Reshaping a minibinder for an archaeal ArsR-type protein

The surface this binder covers, on an archaeal HTH arsR-type domain-containing protein, spans a helix and a neighbouring pair of strands with the loop between them. It mixes positively charged arginines and lysines with glutamine, tyrosine and leucine side chains.

Target sequence: MVQSIDELVKIGEALGNPVRVKILKMLCEKEWYVYELAKELGISRQLLYLHLKKLEKAGLVESELRLEPGDPRAKKYYKAKKFKIVITNETLKNLKEV

Starting binder, 87 residues: SLEDIYEELKKFMPEDEARFYYELILTVDKLAERHPDKRELFFDALQDVVLFKQYLASKYGSDEDKEAAEFLADIVDDLMEYYFENQ

Folding the sequences together gives this model.
Amino acid sequence: MVQSIDELVKIGEALGNPVRVKILKMLCEKEWYVYELAKELGISRQLLYLHLKKLEKAGLVESELRLEPGDPRAKKYYKAKKFKIVITNETLKNLKEV
Amino acid sequence: SLEDIYEELKKFMPEDEARFYYELILTVDKLAERHPDKRELFFDALQDVVLFKQYLASKYGSDEDKEAAEFLADIVDDLMEYYFENQ
Repeated sequence: MVQSIDELVKIGEALGNPVRVKILKMLCEKEWYVYELAKELGISRQLLYLHLKKLEKAGLVESELRLEPGDPRAKKYYKAKKFKIVITNETLKNLKEV
Repeated sequence: SLEDIYEELKKFMPEDEARFYYELILTVDKLAERHPDKRELFFDALQDVVLFKQYLASKYGSDEDKEAAEFLADIVDDLMEYYFENQ
């Protein structure tokens, strides 16, 4: 349940961009390695990381770091969290100021 | 700002380590300005360093190590925002 103005603003920021909504849709379908997700979207890894950070701060996605045998580079995988967001006149009236 | 980074990093890690990351970040910033066509390459390399530090903190680190890795990641994210977000 969204409880504060700050929390709601983070969700609004995360969902207020069509690229981020597409990312979230893809992460709802399966887990993605960041490199492959960037390639599928046709955007840079750097821009994808910035989008994913906003989704993560809003509590909509989560990540896991993995180290594969023989590769010293950590790989970050993302998936959508299980969430349900409901916004009504009543939830807005009950929001905390911060 | 970049000029405050070193002082902030020292709050989370030994001075030698803070200097290393600070100078690495400054170097990447300079290269990204001078060579806009290679920005993805420079930031891929920097991000790999950050991810490895995050992995080591996650697997072997104290809570302090995890906080330091997250702070470093936030600095790099801010720099990437400057170079890669079209506003």

All structures and binding outcomes here are computed predictions, with nothing measured at the bench.

At the start, the binder's third helix runs across the target from Ser44 and Gln46 to Leu65 and Ala74, while its fourth helix lies by target Gln46, Leu50 and Lys53. Each candidate makes one or more substitutions in the incumbent, the best binder so far.

Is the predicted effect on affinity positive, negative or null with glutamine in place of Glu40, phenylalanine in place of Asp48 and isoleucine in place of Phe52? Glu40 meets target Ser44 and Gln46, Asp48 forms salt bridges with target Arg45 and Arg73, and Phe52 grazes target Pro72. Negative, so the starting design stays. The candidate cannot be placed reliably on the target, leaving its contacts unknown. Removing acidic groups that face a basic surface may be costly, but no single substitution can be blamed.

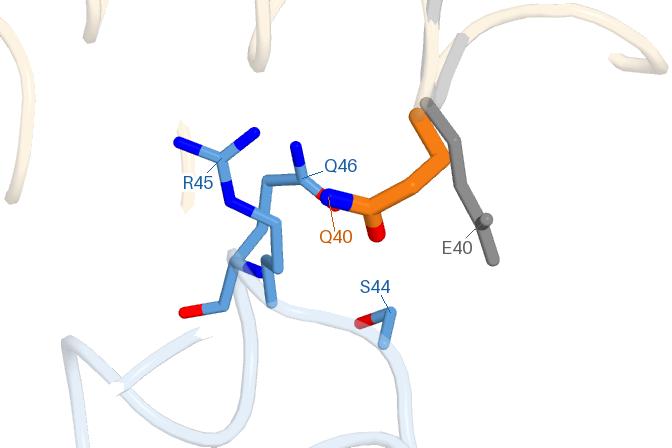
Glutamine in place of Glu40, laid onto the earlier design's pose near target Ser44, Arg45 and Gln46, with the old side chain gray, the new one orange and target residues blue. In every panel, a dashed line is a polar contact in that particular model; only those that persist from model to model count as bonds in the text.

Would methionine in place of Phe52, which only brushes target Pro72, be a step backward? No, it is a predicted step forward, and it is carried on. Met52 rests against target Arg73, perhaps because a flexible chain settles against this loop more easily than a rigid ring.

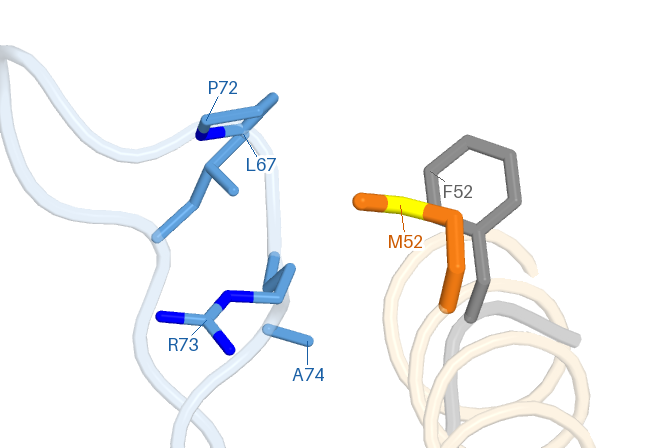
Methionine in place of Phe52, with target Leu67, Pro72, Arg73 and Ala74.

Does phenylalanine in place of Leu51, together with glutamate in place of Ser58, hurt modelled binding? In the incumbent, Leu51 leans on target Leu65, and Ser58 has no lasting partner on the target. No, the pair helps, and both are kept. Phe51 reaches target Tyr49, Leu65 and Lys76, and binder Asp77 and Met80 also gain contact with that tyrosine. Glu58 only skims target Leu65. The broad ring plausibly links the target's helix and strands, though this candidate does not separate the two substitutions.

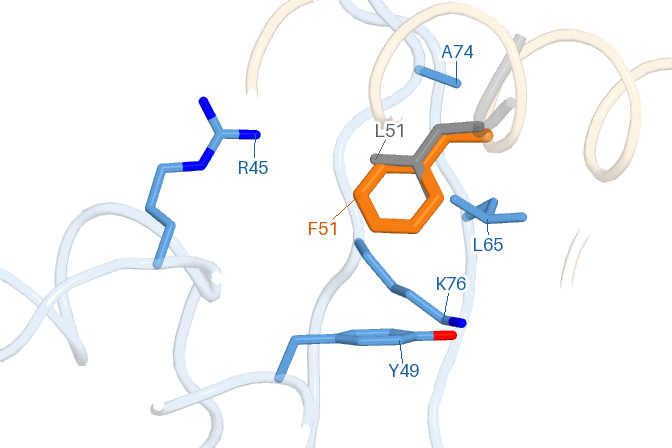
Phenylalanine in place of Leu51, with target Tyr49, Leu65 and Lys76.

Does tyrosine in place of Asp48, which now lies against target Arg73, weaken the predicted interaction? Yes, greatly, and Asp48 stays. Tyr48 hydrogen-bonds to the backbone of target Pro72 and Ala74, and binder Asp74 gains a salt bridge to target Lys53. However, binder Glu40, Asp44 and Tyr55 lose their packing against target Ser44, Arg45 and Arg66, respectively. The bulky ring may win its local contacts by unseating the rest of the helix.

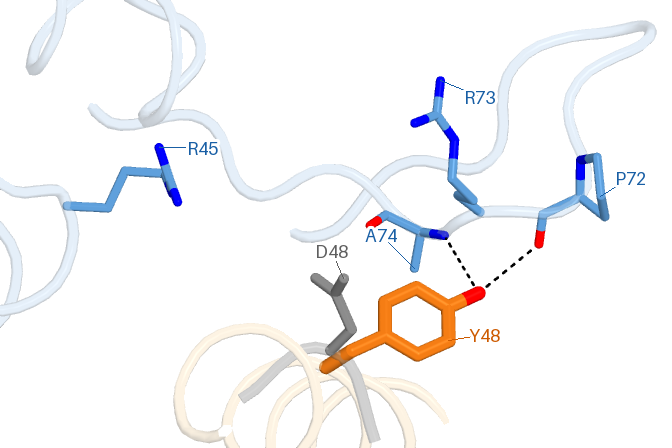
Tyrosine in place of Asp48, with target Arg45, Pro72, Arg73 and Ala74.

Is serine in place of Phe51, whose ring touches target Tyr49, Leu65 and Lys76, expected to increase affinity? No, a large decrease is expected, and the incumbent stands. Ser51 scarcely reaches target Leu65 and Ala74, while binder Asp77 and Met80 lose target Tyr49. A small polar group probably leaves the ring's space unfilled.

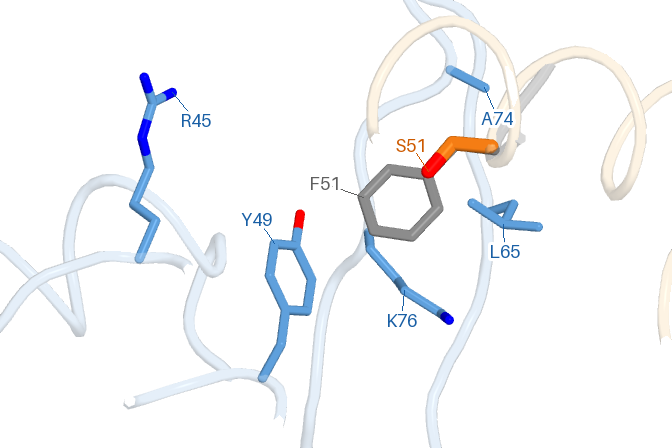
Serine in place of Phe51, with target Tyr49, Leu65, Ala74 and Lys76.

Is the computed effect of methionine in place of Gln47, which sits against target Tyr49, positive, negative or null? Positive, and this candidate becomes the incumbent. Met47 contacts both Gln46 and Tyr49 of the target, although binder Asp77 slips off the tyrosine. A nonpolar chain of similar length likely suits the aromatic surface better than an amide does.

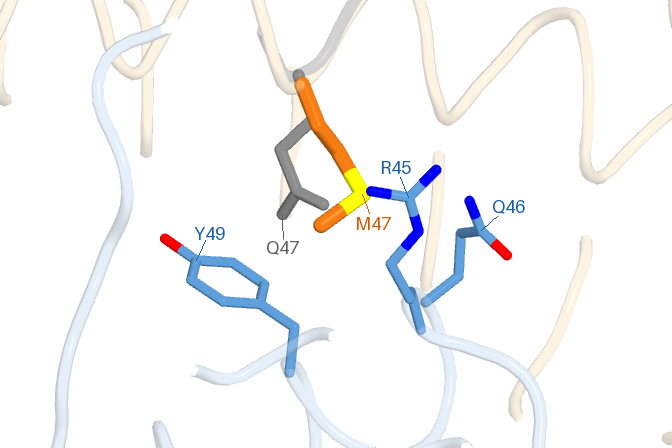
Methionine in place of Gln47, with target Arg45, Gln46 and Tyr49.

Would glutamine in place of Glu33, a second-helix residue with no persistent target contact, set the binder back? No, the prediction is more like standing still, and Glu33 is retained. Gln33 also stays clear of the target, which probably explains the result. A hydrogen bond appears between binder Asp77 and target Tyr49, without evident benefit.

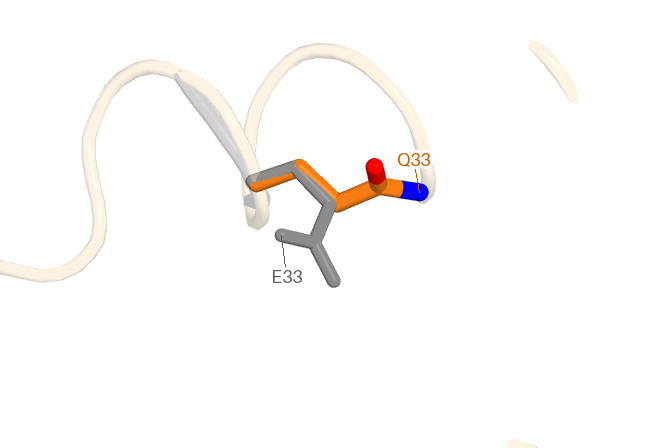
Glutamine in place of Glu33, with no target residue near enough to draw.

Does proline in place of Phe51, the partner of target Tyr49, Leu65 and Lys76, hurt predicted binding? Yes, badly, and it is dropped. Pro51 makes only glancing contact with target Leu65 and Ala74, and binder Met80 loses target Leu50. Gains elsewhere, including a salt bridge from binder Asp48 to target Arg45, do not compensate. The missing ring is the likely cause, and proline may also strain the helix.

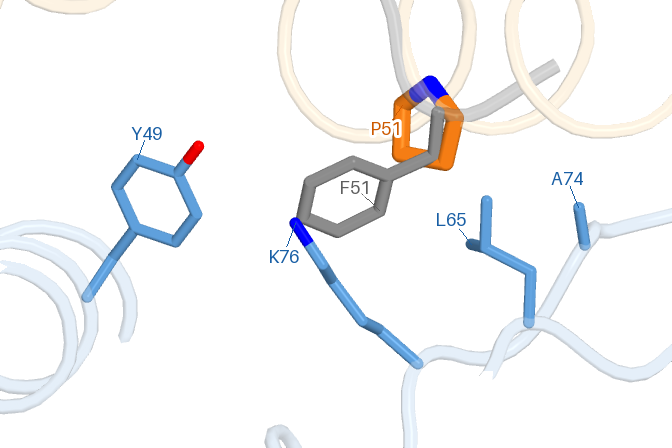
Proline in place of Phe51, with target Tyr49, Leu65, Ala74 and Lys76.

Does isoleucine in place of Phe51, facing that same target patch, weaken the modelled interaction? Yes, sharply, so Phe51 remains. Ile51 settles against target Ala74 and misses the ring's former partners. Hydrophobicity alone seems insufficient, since a short, branched chain lacks the reach and flat face of phenylalanine.

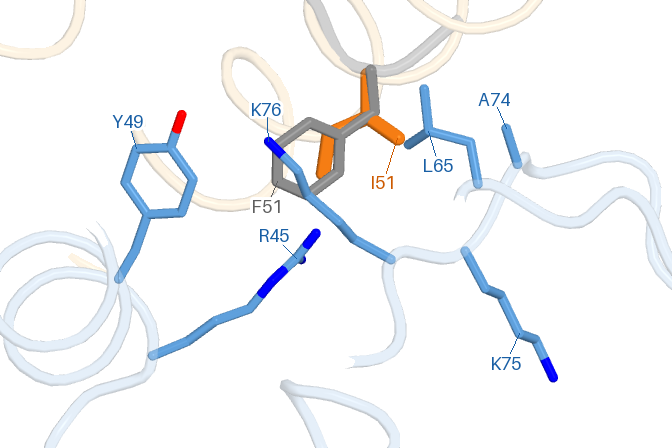
Isoleucine in place of Phe51, with target Tyr49, Leu65, Ala74 and Lys76.

Is glutamate in place of Asp48, which rests on target Arg73, expected to raise affinity? No, a decrease is expected, and the incumbent is unchanged. Glu48 keeps that contact and adds a salt bridge to target Arg45, so the contacts do not explain the loss. As with tyrosine, a longer side chain may fit poorly here.

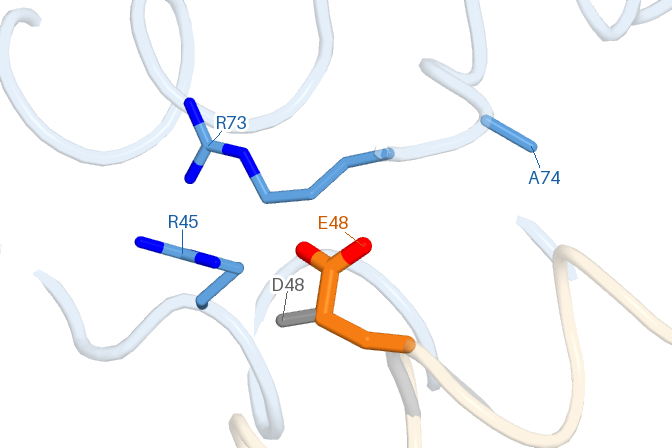
Glutamate in place of Asp48, with target Arg45, Arg73 and Ala74.

Is the predicted effect of proline in place of Asp44 positive, negative or null? Asp44 lies against target Arg45, forms a salt bridge with it and hydrogen-bonds to target Gln46. Strongly negative, and Asp44 stays. Pro44 merely brushes target Tyr35, Arg45 and Gln46. Losing the charge pair and hydrogen bond probably matters, though proline's effect on the helical backbone could contribute.

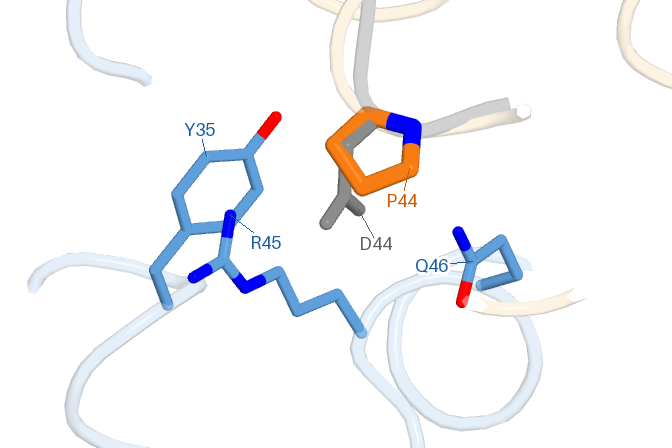
Proline in place of Asp44, with target Tyr35, Arg45 and Gln46.

Would tyrosine in place of Phe43, which presses against target Gln46, be a step backward? Yes, predicted binding worsens, and the substitution is left behind. Tyr43 keeps the same partner, and binder Asp77 regains target Tyr49, so the contacts offer no clear reason. The added hydroxyl may be awkward to bury.

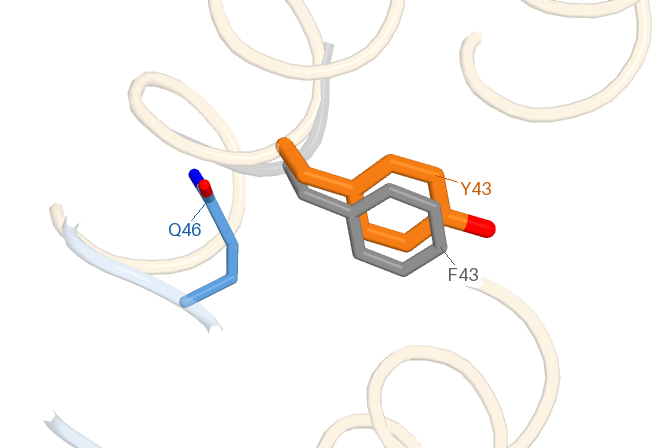
Tyrosine in place of Phe43, with target Gln46.

Do arginine in place of Glu40 and aspartate in place of Glu81 hurt computed binding? Glu40 touches target Ser44 and has a backbone hydrogen bond to target Gln46, while Glu81 lies on target Leu50. Yes, severely, and neither is kept. Arg40 preserves the old contacts, but Asp81 hardly reaches target Leu50, and binder Met80 loses it. Thinner packing there, or a positive charge brought to a basic surface, could be responsible.

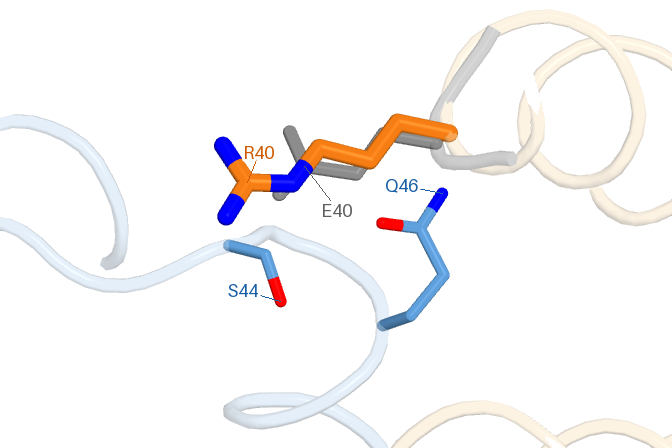
Arginine in place of Glu40, with target Ser44 and Gln46.

Do asparagine in place of Asp48, serine in place of Ala73 and glycine in place of Glu85 weaken the predicted interaction? Asp48 contacts target Arg73, Ala73 in the binder's fourth helix has no stable target partner, and Glu85, just past that helix, forms a salt bridge with target Lys54. No, the modelled interaction tightens, and all three are carried forward. Asn48 keeps target Arg73 and hydrogen-bonds to target Tyr35. Ser73 grazes target Tyr49 and Lys53. Gly85 gives up the salt bridge and skims target Leu50, from which binder Glu81 loosens. Asparagine may help by adding a hydrogen bond without adding bulk, but the credit belongs to the set.

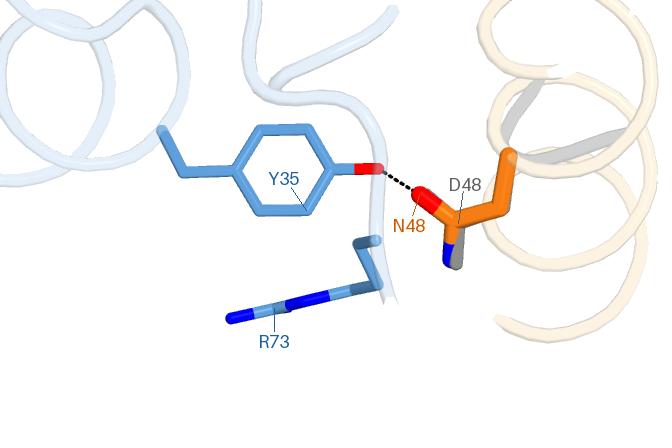
Asparagine in place of Asp48, with target Tyr35 and Arg73.

Are leucine in place of Phe43, alanine in place of Asp77 and glycine in place of Glu81 expected to increase affinity? Phe43 rests on target Gln46, Asp77 pairs with the charge of target Lys53, and Glu81 lightly touches target Leu50. No, a large decrease is expected, and the incumbent holds. Leu43 and Gly81 only brush those partners, and Ala77 meets target Tyr49 and Lys53 without a salt bridge. New contacts form with target Tyr35 and Lys76, but binder Glu40 loses target Ser44, and binder Asp44 loses its packing against target Arg45 and its hydrogen bond to target Gln46. Together, the smaller side chains may let the binder shift.

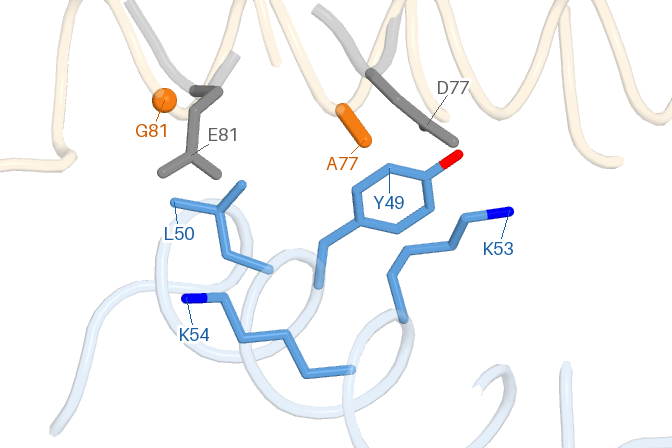
Alanine in place of Asp77 and glycine in place of Glu81, with target Tyr49, Leu50, Lys53 and Lys54.

Is the predicted effect of lysine in place of Glu40 and isoleucine in place of Phe51 positive, negative or null? Glu40 meets target Ser44 and Gln46, and Phe51 spans target Tyr49, Leu65 and Lys76. Strongly negative, so both are discarded. Lys40 retains the old contacts, but Ile51 rests only on target Ala74, and binder Asn48 loses target Tyr35 and Arg73. Isoleucine alone causes a large predicted loss in an earlier candidate, so it may suffice here, leaving lysine's share unknown.

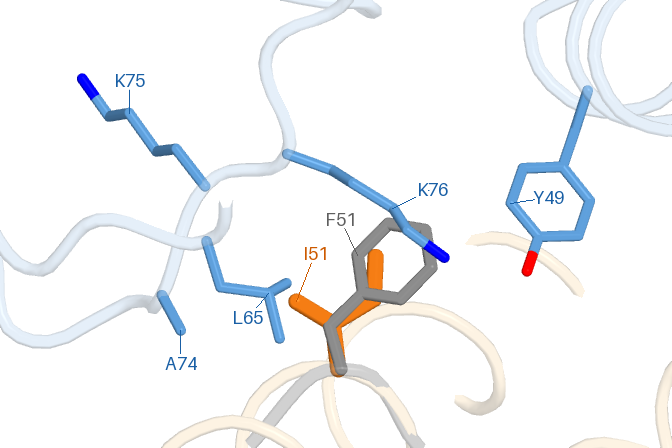
Isoleucine in place of Phe51, with target Tyr49, Leu65, Ala74, Lys75 and Lys76.

The best design overall carries Met47, Asn48, Phe51, Met52, Glu58, Ser73 and Gly85. It is predicted to bind far better than the starting design, and its interface is modelled with confidence.

Final binder: SLEDIYEELKKFMPEDEARFYYELILTVDKLAERHPDKRELFFDALMNVVFMKQYLAEKYGSDEDKEAAEFLSDIVDDLMEYYFGNQ

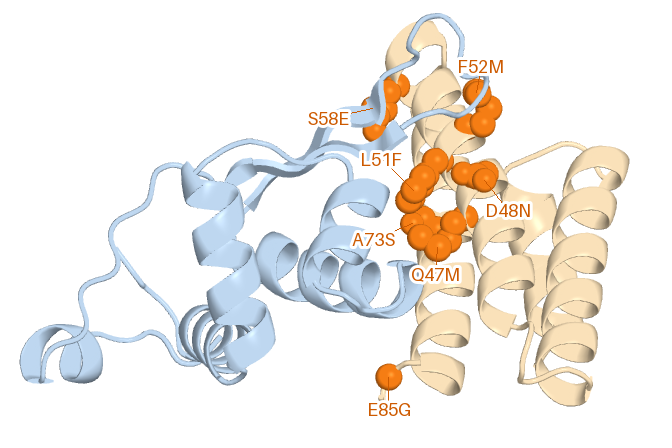
The final complex, with the target pale blue, the binder pale orange and side chains that differ from the start as orange spheres.

What does this target want from a binder? The predictions favor an interface carried by the binder's third helix. The clearest preference is for phenylalanine at 51, reaching target Tyr49, Leu65 and Lys76. Flexible methionines suit binder position 47, against target Gln46 and Tyr49, and position 52, which finishes against target Ala74. Aspartate at 44 complements target Arg45 and Gln46, phenylalanine is preferred to tyrosine at 43, and position 48 does best with a short polar residue. The best design also keeps Glu40 by target Ser44, Tyr55 over the target's strand and loop, Asp77 paired with target Lys53, and Met80 and Phe84 along the target's helix, though none of these is tested alone.

The predictions argue against small or branched residues at binder position 51, proline at 44 or 51, and longer side chains at 48, even when they add a hydrogen bond or salt bridge. Positive charge at 40 and trimmed side chains at 43, 77 and 81 also call for caution, although that evidence comes only from combined substitutions.